User: Which surface does this 85-residue minibinder cover on its target, a Rid family hydrolase from Pseudomonadota?

Target sequence: MESDDISLQTECVLNKIKGILESSGYAIDDVIQSRLYLTEIEEWQQVARIHGHYFRDSRPAFTLLHVLPFPEKKMKVAIDIVAKKRQVAINE

Starting binder: MKLKILSATAERVEDDDVDGVLVVLTASPKDEDKIALEISATLEYDDEDGKWKIVDYYAKRDDDVSDEDVEEQLDVIVEMVELYQ

In silico complex, binder last:
Amino acid sequence: MESDDISLQTECVLNKIKGILESSGYAIDDVIQSRLYLTEIEEWQQVARIHGHYFRDSRPAFTLLHVLPFPEKKMKVAIDIVAKKRQVAINE
Amino acid sequence: MKLKILSATAERVEDDDVDGVLVVLTASPKDEDKIALEISATLEYDDEDGKWKIVDYYAKRDDDVSDEDVEEQLDVIVEMVELYQ
């Protein structure tokens, strides 16, 4: 987290998620569900815009939730995802 | 009444020849965390206007939620889908 700016936090979190996916043999395009947890719900448009850009090709099921403050006082956004490999027939 | 989003989900509906988005949004009064309004809306992309439009919706609301409050949240839903895409 570089700042209190929710847009920068959102980019940071999504970049970390992308890195974790890649280290496990997944890509952002494999994401089928994402959940966004915001402490300041009035800022949802900024978060949704950035999220939409990252997932523009996969279009996962999208959930937005207003939550109470995180233990980290400056943290405004948390994101979790579910990814699934596309089926590939072994005998193809 | 001033309402805030409590939760919202958006997902693509992919049936034969149907390209739509289903949104379920819940909203609460600014100072509370109770559900005062729940909207289930189906949206479709209107190719002529280049915009997503609500084609059907259902709203459950407390007695003190006005028609204007509902319309405001319908606008939020459209904006959310536009950004989700």
């Amino acid at each position: 987290m570089e700042s209190d700016d929710i847009s920068l936090q959102t980019e940071c979190v999504l970049n970390k998620i992308k890195g974790i996916l890649e280290s496990s043999g997944y890509a952002i395009d494999d994401v089928i569900q994402s959940r966004l947890y915001l402490t300041e719900i009035e800022e949802w448009q900024q978060v949704a815009r950035i999220h939409g850009h990252y997932f523009r090709d996969s279009r996962p099921a999208f959930t937005l939730l207003h939550v109470l403050p995180f233990p980290e006082k400056k943290m405004k956004v948390a994101i979790d995802i579910v990814a699934k490999k596309r089926q590939v027939a072994i005998n193809e | 009444m001033k309402l805030k989003i409590l939760s919202a989900t958006a997902e693509r509906v992919e049936d034969d020849d149907v390209d739509g988005v289903l949104v379920v949004l819940t909203a609460s009064p600014k100072d509370e965390d109770k559900i005062a309004l729940e909207i289930s809306a189906t949206l479709e992309y209107d190719d002529e206007d280049g915009k997503w439009k609500i084609v059907d919706y259902y709203a459950k609301r407390d007695d003190d939620v006005s028609d204007e409050d509902v319309e405001e949240q319908l606008d939020v839903i459209v904006e959310m889908v536009e950004l989700y895409q």

Advisor: It covers a target helix running through W44, A48 and R49, the strand from A61 to H66, and the loop residues I41 and R59. The binder's first strand pairs with that target strand, while its helix lies against the target's helix. Every structure and binding outcome here is computed, and none comes from measurement.

User: Taking the starting binder as the template, the best design so far, what does V76->I in its helix do?

Advisor: Binding is predicted to stay about the same, so the template stands. Valine and isoleucine both rest against target W44. Elsewhere, binder Q85 gains a backbone hydrogen bond with target R59, and binder I5 loses touch with target L64.

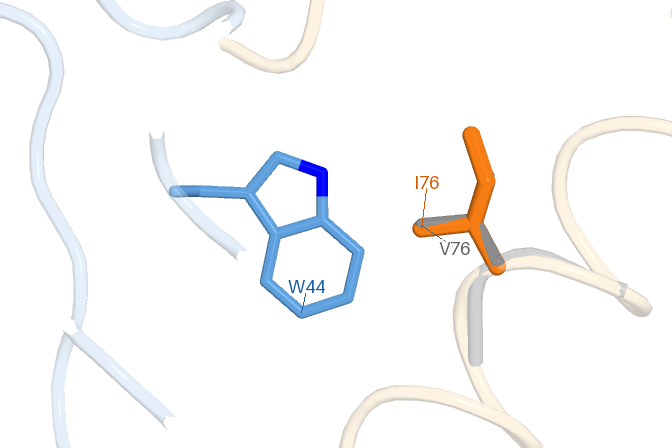
V76->I beside target W44, with the old side chain gray, the new one orange and the target's residues blue. The close-ups each come from a single predicted structure, whose polar contacts are dashed; the discussion ignores those that don't recur across predictions.

User: What about E71->Q, earlier in that helix?

Advisor: The prediction shows no real change in binding. Neither side chain makes lasting contact with the target, which may be why the charge matters little. The bond between binder Q85 and target R59 appears here too.

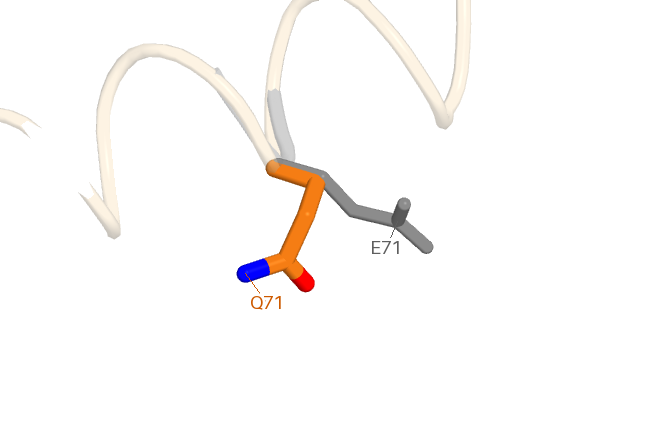
E71->Q, with no target residue near enough to be drawn.

User: And Y84->W, at the helix's end?

Advisor: This variant is predicted to bind much like the template. Tyrosine lies against target R59, P60 and F62 and hydrogen-bonds to the backbone of R59 and P60. Tryptophan keeps the packing on R59 and F62 and the bond to P60, so it seems to fill a similar role.

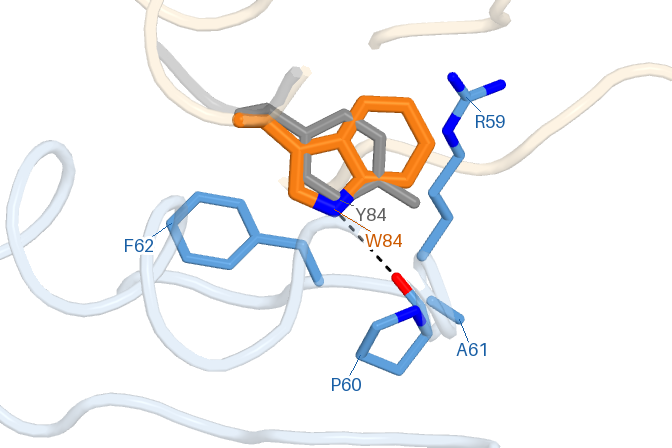
Y84->W with target R59, P60, A61 and F62.

User: What happens with Q85->L at the binder's tip?

Advisor: Predicted binding holds steady. Glutamine only grazes target R56 and R59, whereas leucine settles against R59. A contact at the very end of a chain may be too mobile to add much.

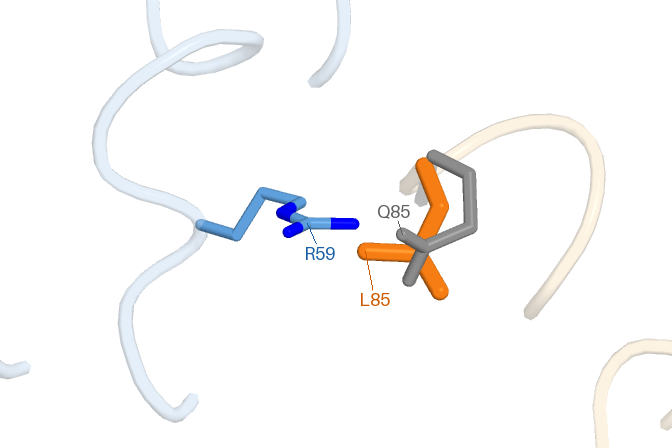
Q85->L next to target R59.

User: In the first strand, what does K4->I do?

Advisor: It is predicted neither to strengthen nor to weaken binding. Lysine touches target I41 and H66, and isoleucine touches only I41, suggesting that the side-chain contact with H66 is dispensable.

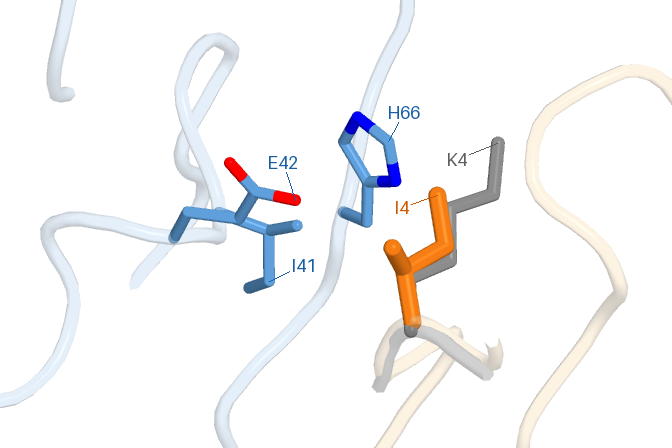
K4->I with target I41, E42 and H66.

User: How does R12->W fare, farther along that strand?

Advisor: Expected binding is about level with the template's. Arginine puts a positive charge near the equally positive target R59. Tryptophan removes that charge, leans on R59 and hydrogen-bonds to the backbone of target P60. However, binder I5 and E11 lose their contacts with target L64 and A61, which may offset any benefit.

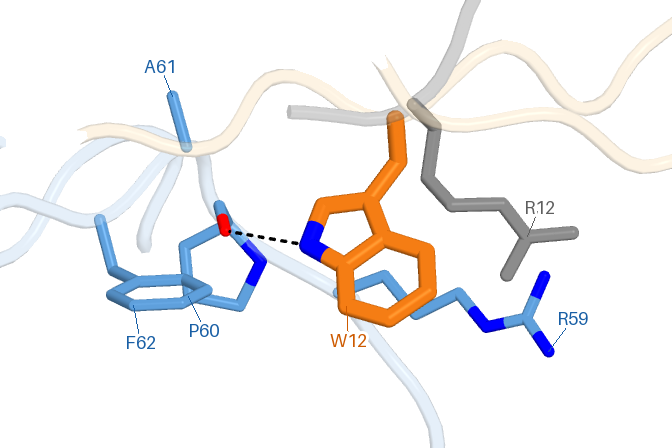
R12->W with target R59, P60, A61 and F62.

User: And L6->H?

Advisor: No shift in binding is predicted. Both residues pair with target H66 through a hydrogen bond between backbones, which histidine can form as well as leucine.

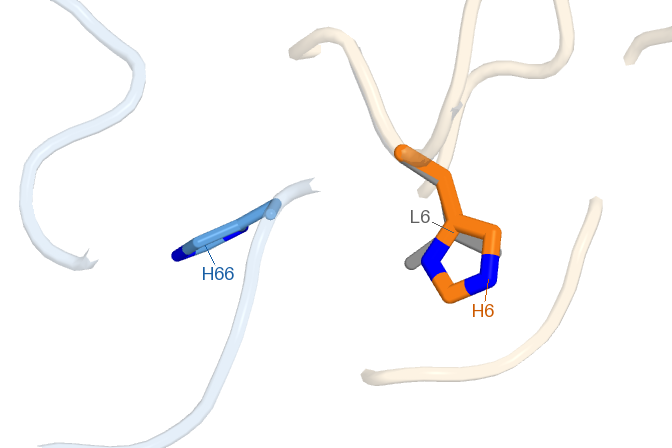
L6->H alongside target H66.

User: What does R12->K give?

Advisor: Modelled binding is essentially unchanged. Lysine adds packing against target R59 but, like arginine, keeps a positive charge beside it.

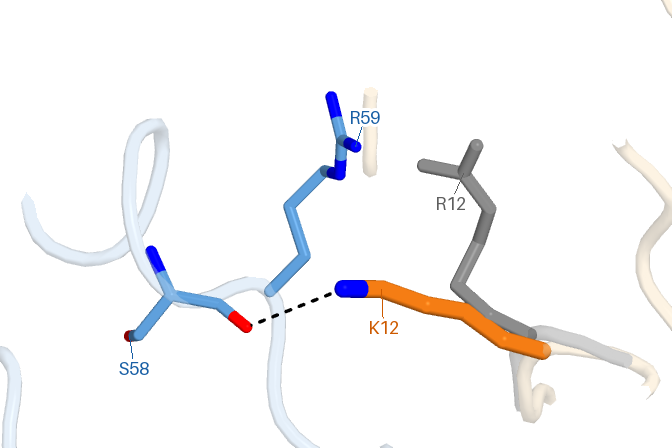
R12->K near target S58 and R59.

User: What about A10->P, within the same strand?

Advisor: That substitution is predicted to weaken binding greatly, and it is discarded. Alanine both touches target F62 and pairs with its backbone. Proline still touches F62, but the hydrogen bond is gone. Proline has no amide hydrogen to donate and fits poorly in strands, so disrupted pairing is the likely cause. Binder E11 and L83 also lose contact with target A61 and A48, respectively.

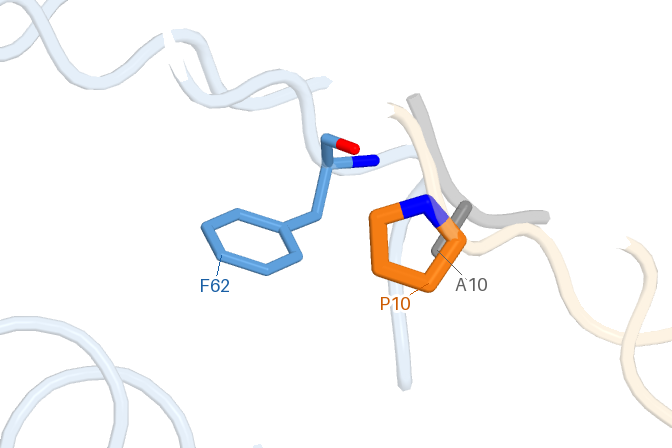
A10->P against target F62.

User: How does K4->Q compare with the template?

Advisor: The two are predicted to bind about equally. Like isoleucine, glutamine keeps the contact with target I41 and gives up H66. Charged, polar and hydrophobic side chains all appear acceptable here.

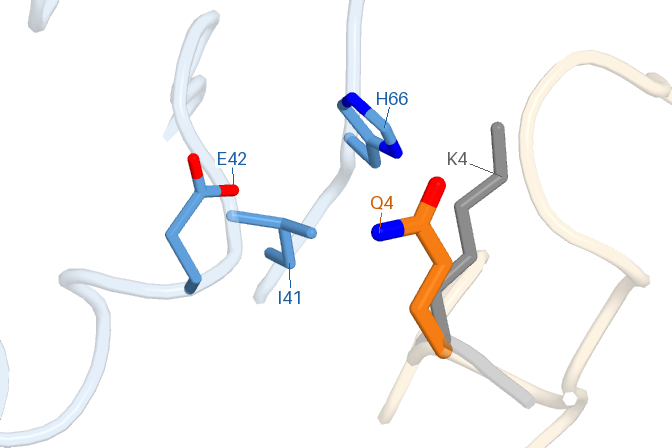
K4->Q with target I41, E42 and H66.

User: And A8->L, in the middle of the strand?

Advisor: It leaves predicted binding where it was. Leucine retains alanine's backbone bond with target L64 and also reaches target F62. Meanwhile binder L83 comes away from target W44, so one hydrophobic contact may simply replace another.

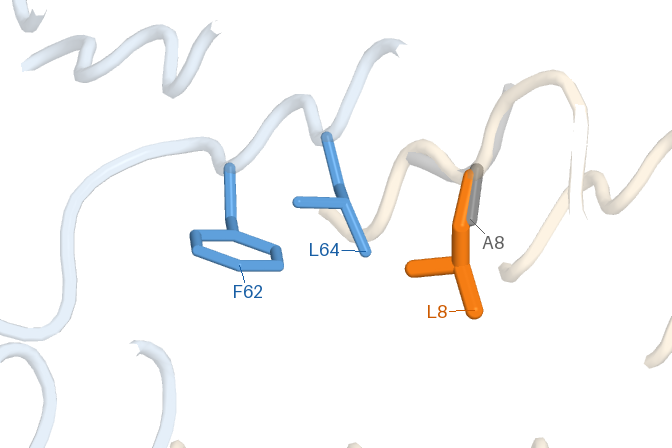
A8->L with target F62 and L64.

User: What does L6->F do?

Advisor: The effect on binding is predicted to be negligible. The backbone bond with target H66 persists and the ring adds no contact. Together with the histidine variant, this suggests that position 6 contributes mainly through its backbone.

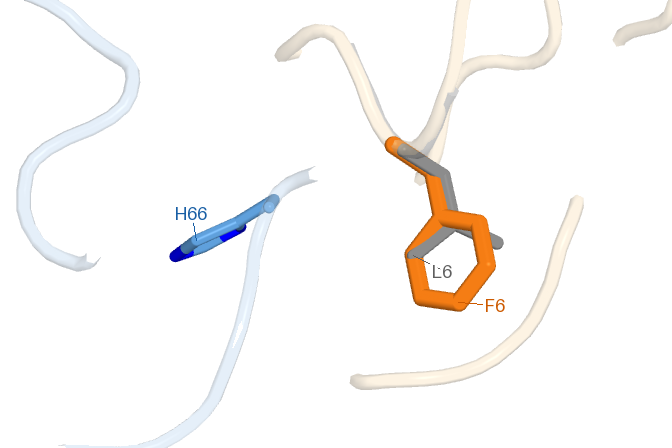
L6->F alongside target H66.

User: And R12->Y?

Advisor: Binding is expected to remain similar. Tyrosine removes the like charge and lies against target R59. Since neither aromatic replacement helps, that repulsion probably costs little.

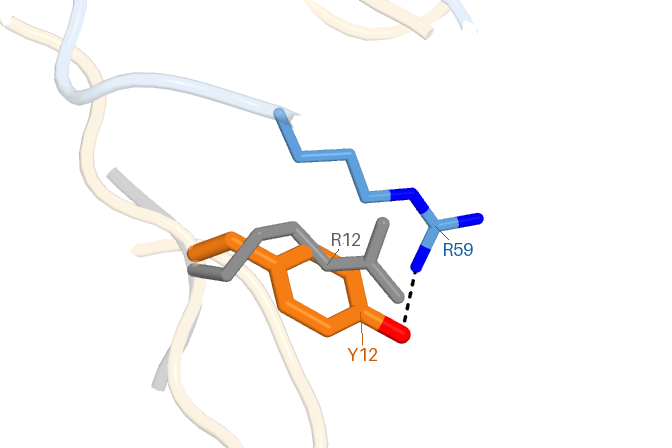
R12->Y next to target R59.

User: What about its neighbor, with E11->M?

Advisor: The prediction puts its binding on a par with the template's. Methionine touches target A61 just as glutamate does. Nearby contacts rearrange: binder M80 reaches target L64, while binder I5 leaves L64 and binder A10 stops packing against target F62.

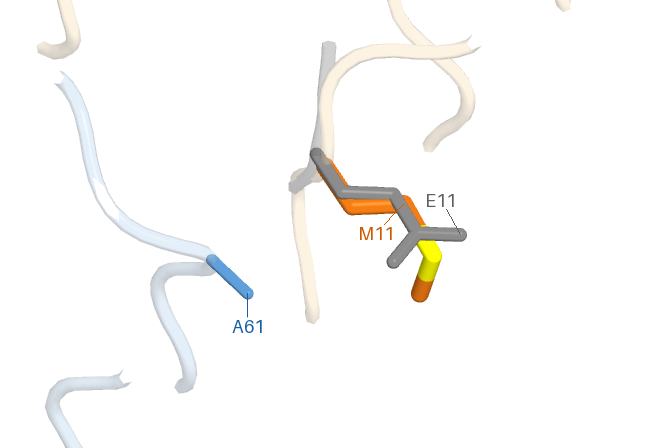
E11->M beside target A61.

User: How does A8->D turn out?

Advisor: Aspartate is predicted to weaken binding, so the starting design remains the template. The backbone bond with target L64 survives, while binder I5 loses its contact with L64. That loss also occurs in neutral variants, so it is a poor explanation. Because leucine is tolerated here, a likelier cause is the cost of placing a charge near hydrophobic target F62 and L64, perhaps along with aspartate's low preference for strands.

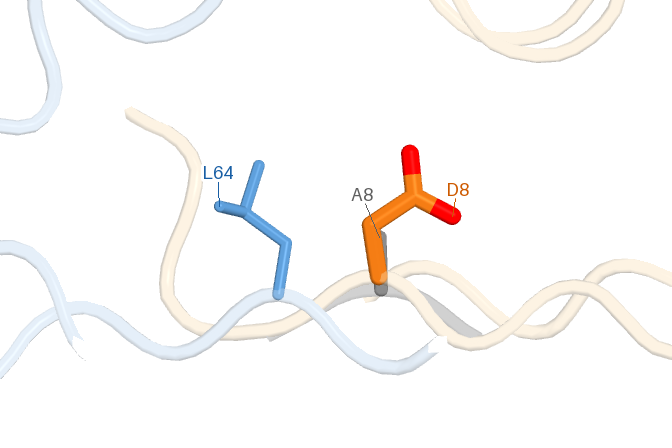
A8->D alongside target L64.

User: Back in the helix, what does Y84->Q do?

Advisor: Glutamine is predicted to strengthen binding, and this variant becomes the template. It gives up tyrosine's contacts with target R59 and P60 but still packs against F62. It now hydrogen-bonds to target H51 and to the backbone of target A48. Its flexible amide can both donate and accept hydrogen bonds, and it seems to tie the two helices together in a way that neither tyrosine nor tryptophan does.

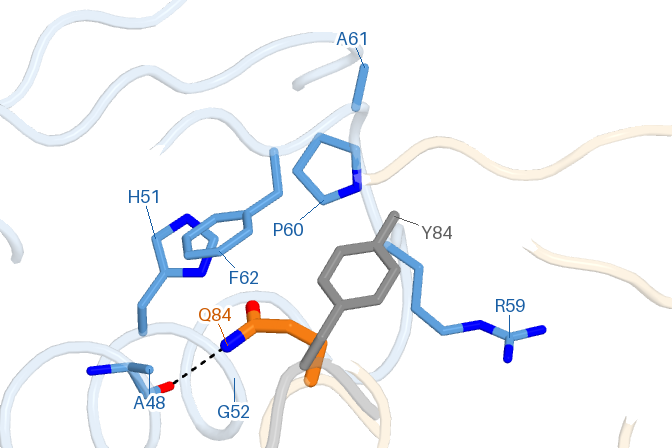
Y84->Q with target A48, H51, G52, R59, P60, A61 and F62.

User: With Q84 in place, what does A10->I do?

Advisor: The substitution is predicted to strengthen binding further and is carried forward. Like alanine, and unlike proline, isoleucine keeps the backbone bond with target F62 while packing against it. Binder T9 trades its hydrogen bond with target T63 for packing, and binder E11 and L83 lose contact with target A61 and Q45. These contacts alone do not explain the gain. Plausibly, the branched side chain steadies the strand and covers F62 more fully.

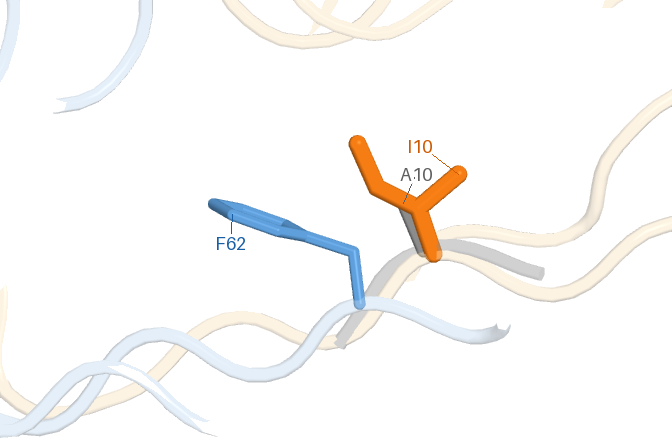
A10->I against target F62.

User: Which design is best overall?

Advisor: The one carrying Y84->Q and A10->I. It is predicted to bind far more strongly than the start, and its interface is modelled with confidence.

Final binder: MKLKILSATIERVEDDDVDGVLVVLTASPKDEDKIALEISATLEYDDEDGKWKIVDYYAKRDDDVSDEDVEEQLDVIVEMVELQQ

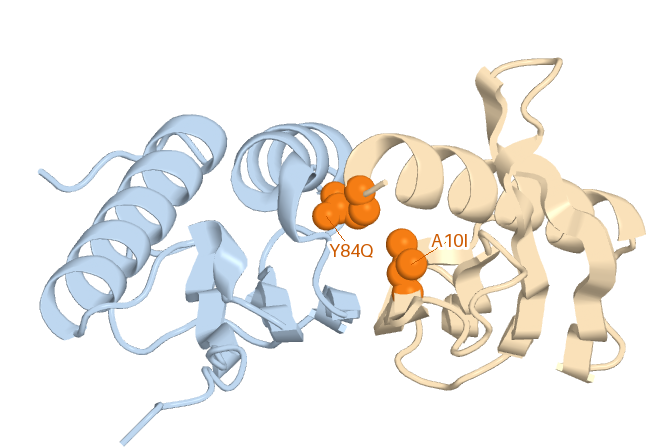
The final complex, with the target pale blue, the binder pale orange and the side chains that differ from the start as orange spheres.

User: So what does this target want from a binder?

Advisor: The predictions favor an unbroken strand pairing, with the backbone of binder positions 6, 8 and 10 bonded to target H66, L64 and F62. Position 10 does best with isoleucine among the residues tried, and position 8 accepts nonpolar alanine or leucine. At position 84 they favor glutamine, which reaches target H51 and the A48 backbone, over an aromatic ring.

In the final model, binder I5, V76, E79, M80 and L83 cover target W44, M80 also meets target F62, and binder K30 forms a salt bridge with target E42. Of these binder positions only 76 is varied, so the importance of the others is inferred from structure alone. The side chains at 4, 6, 11, 12, 71 and 85 tolerate the substitutions tried, without gain. What the predictions warn against is aspartate at position 8 and, above all, proline at position 10, where the strand needs its backbone hydrogen bond.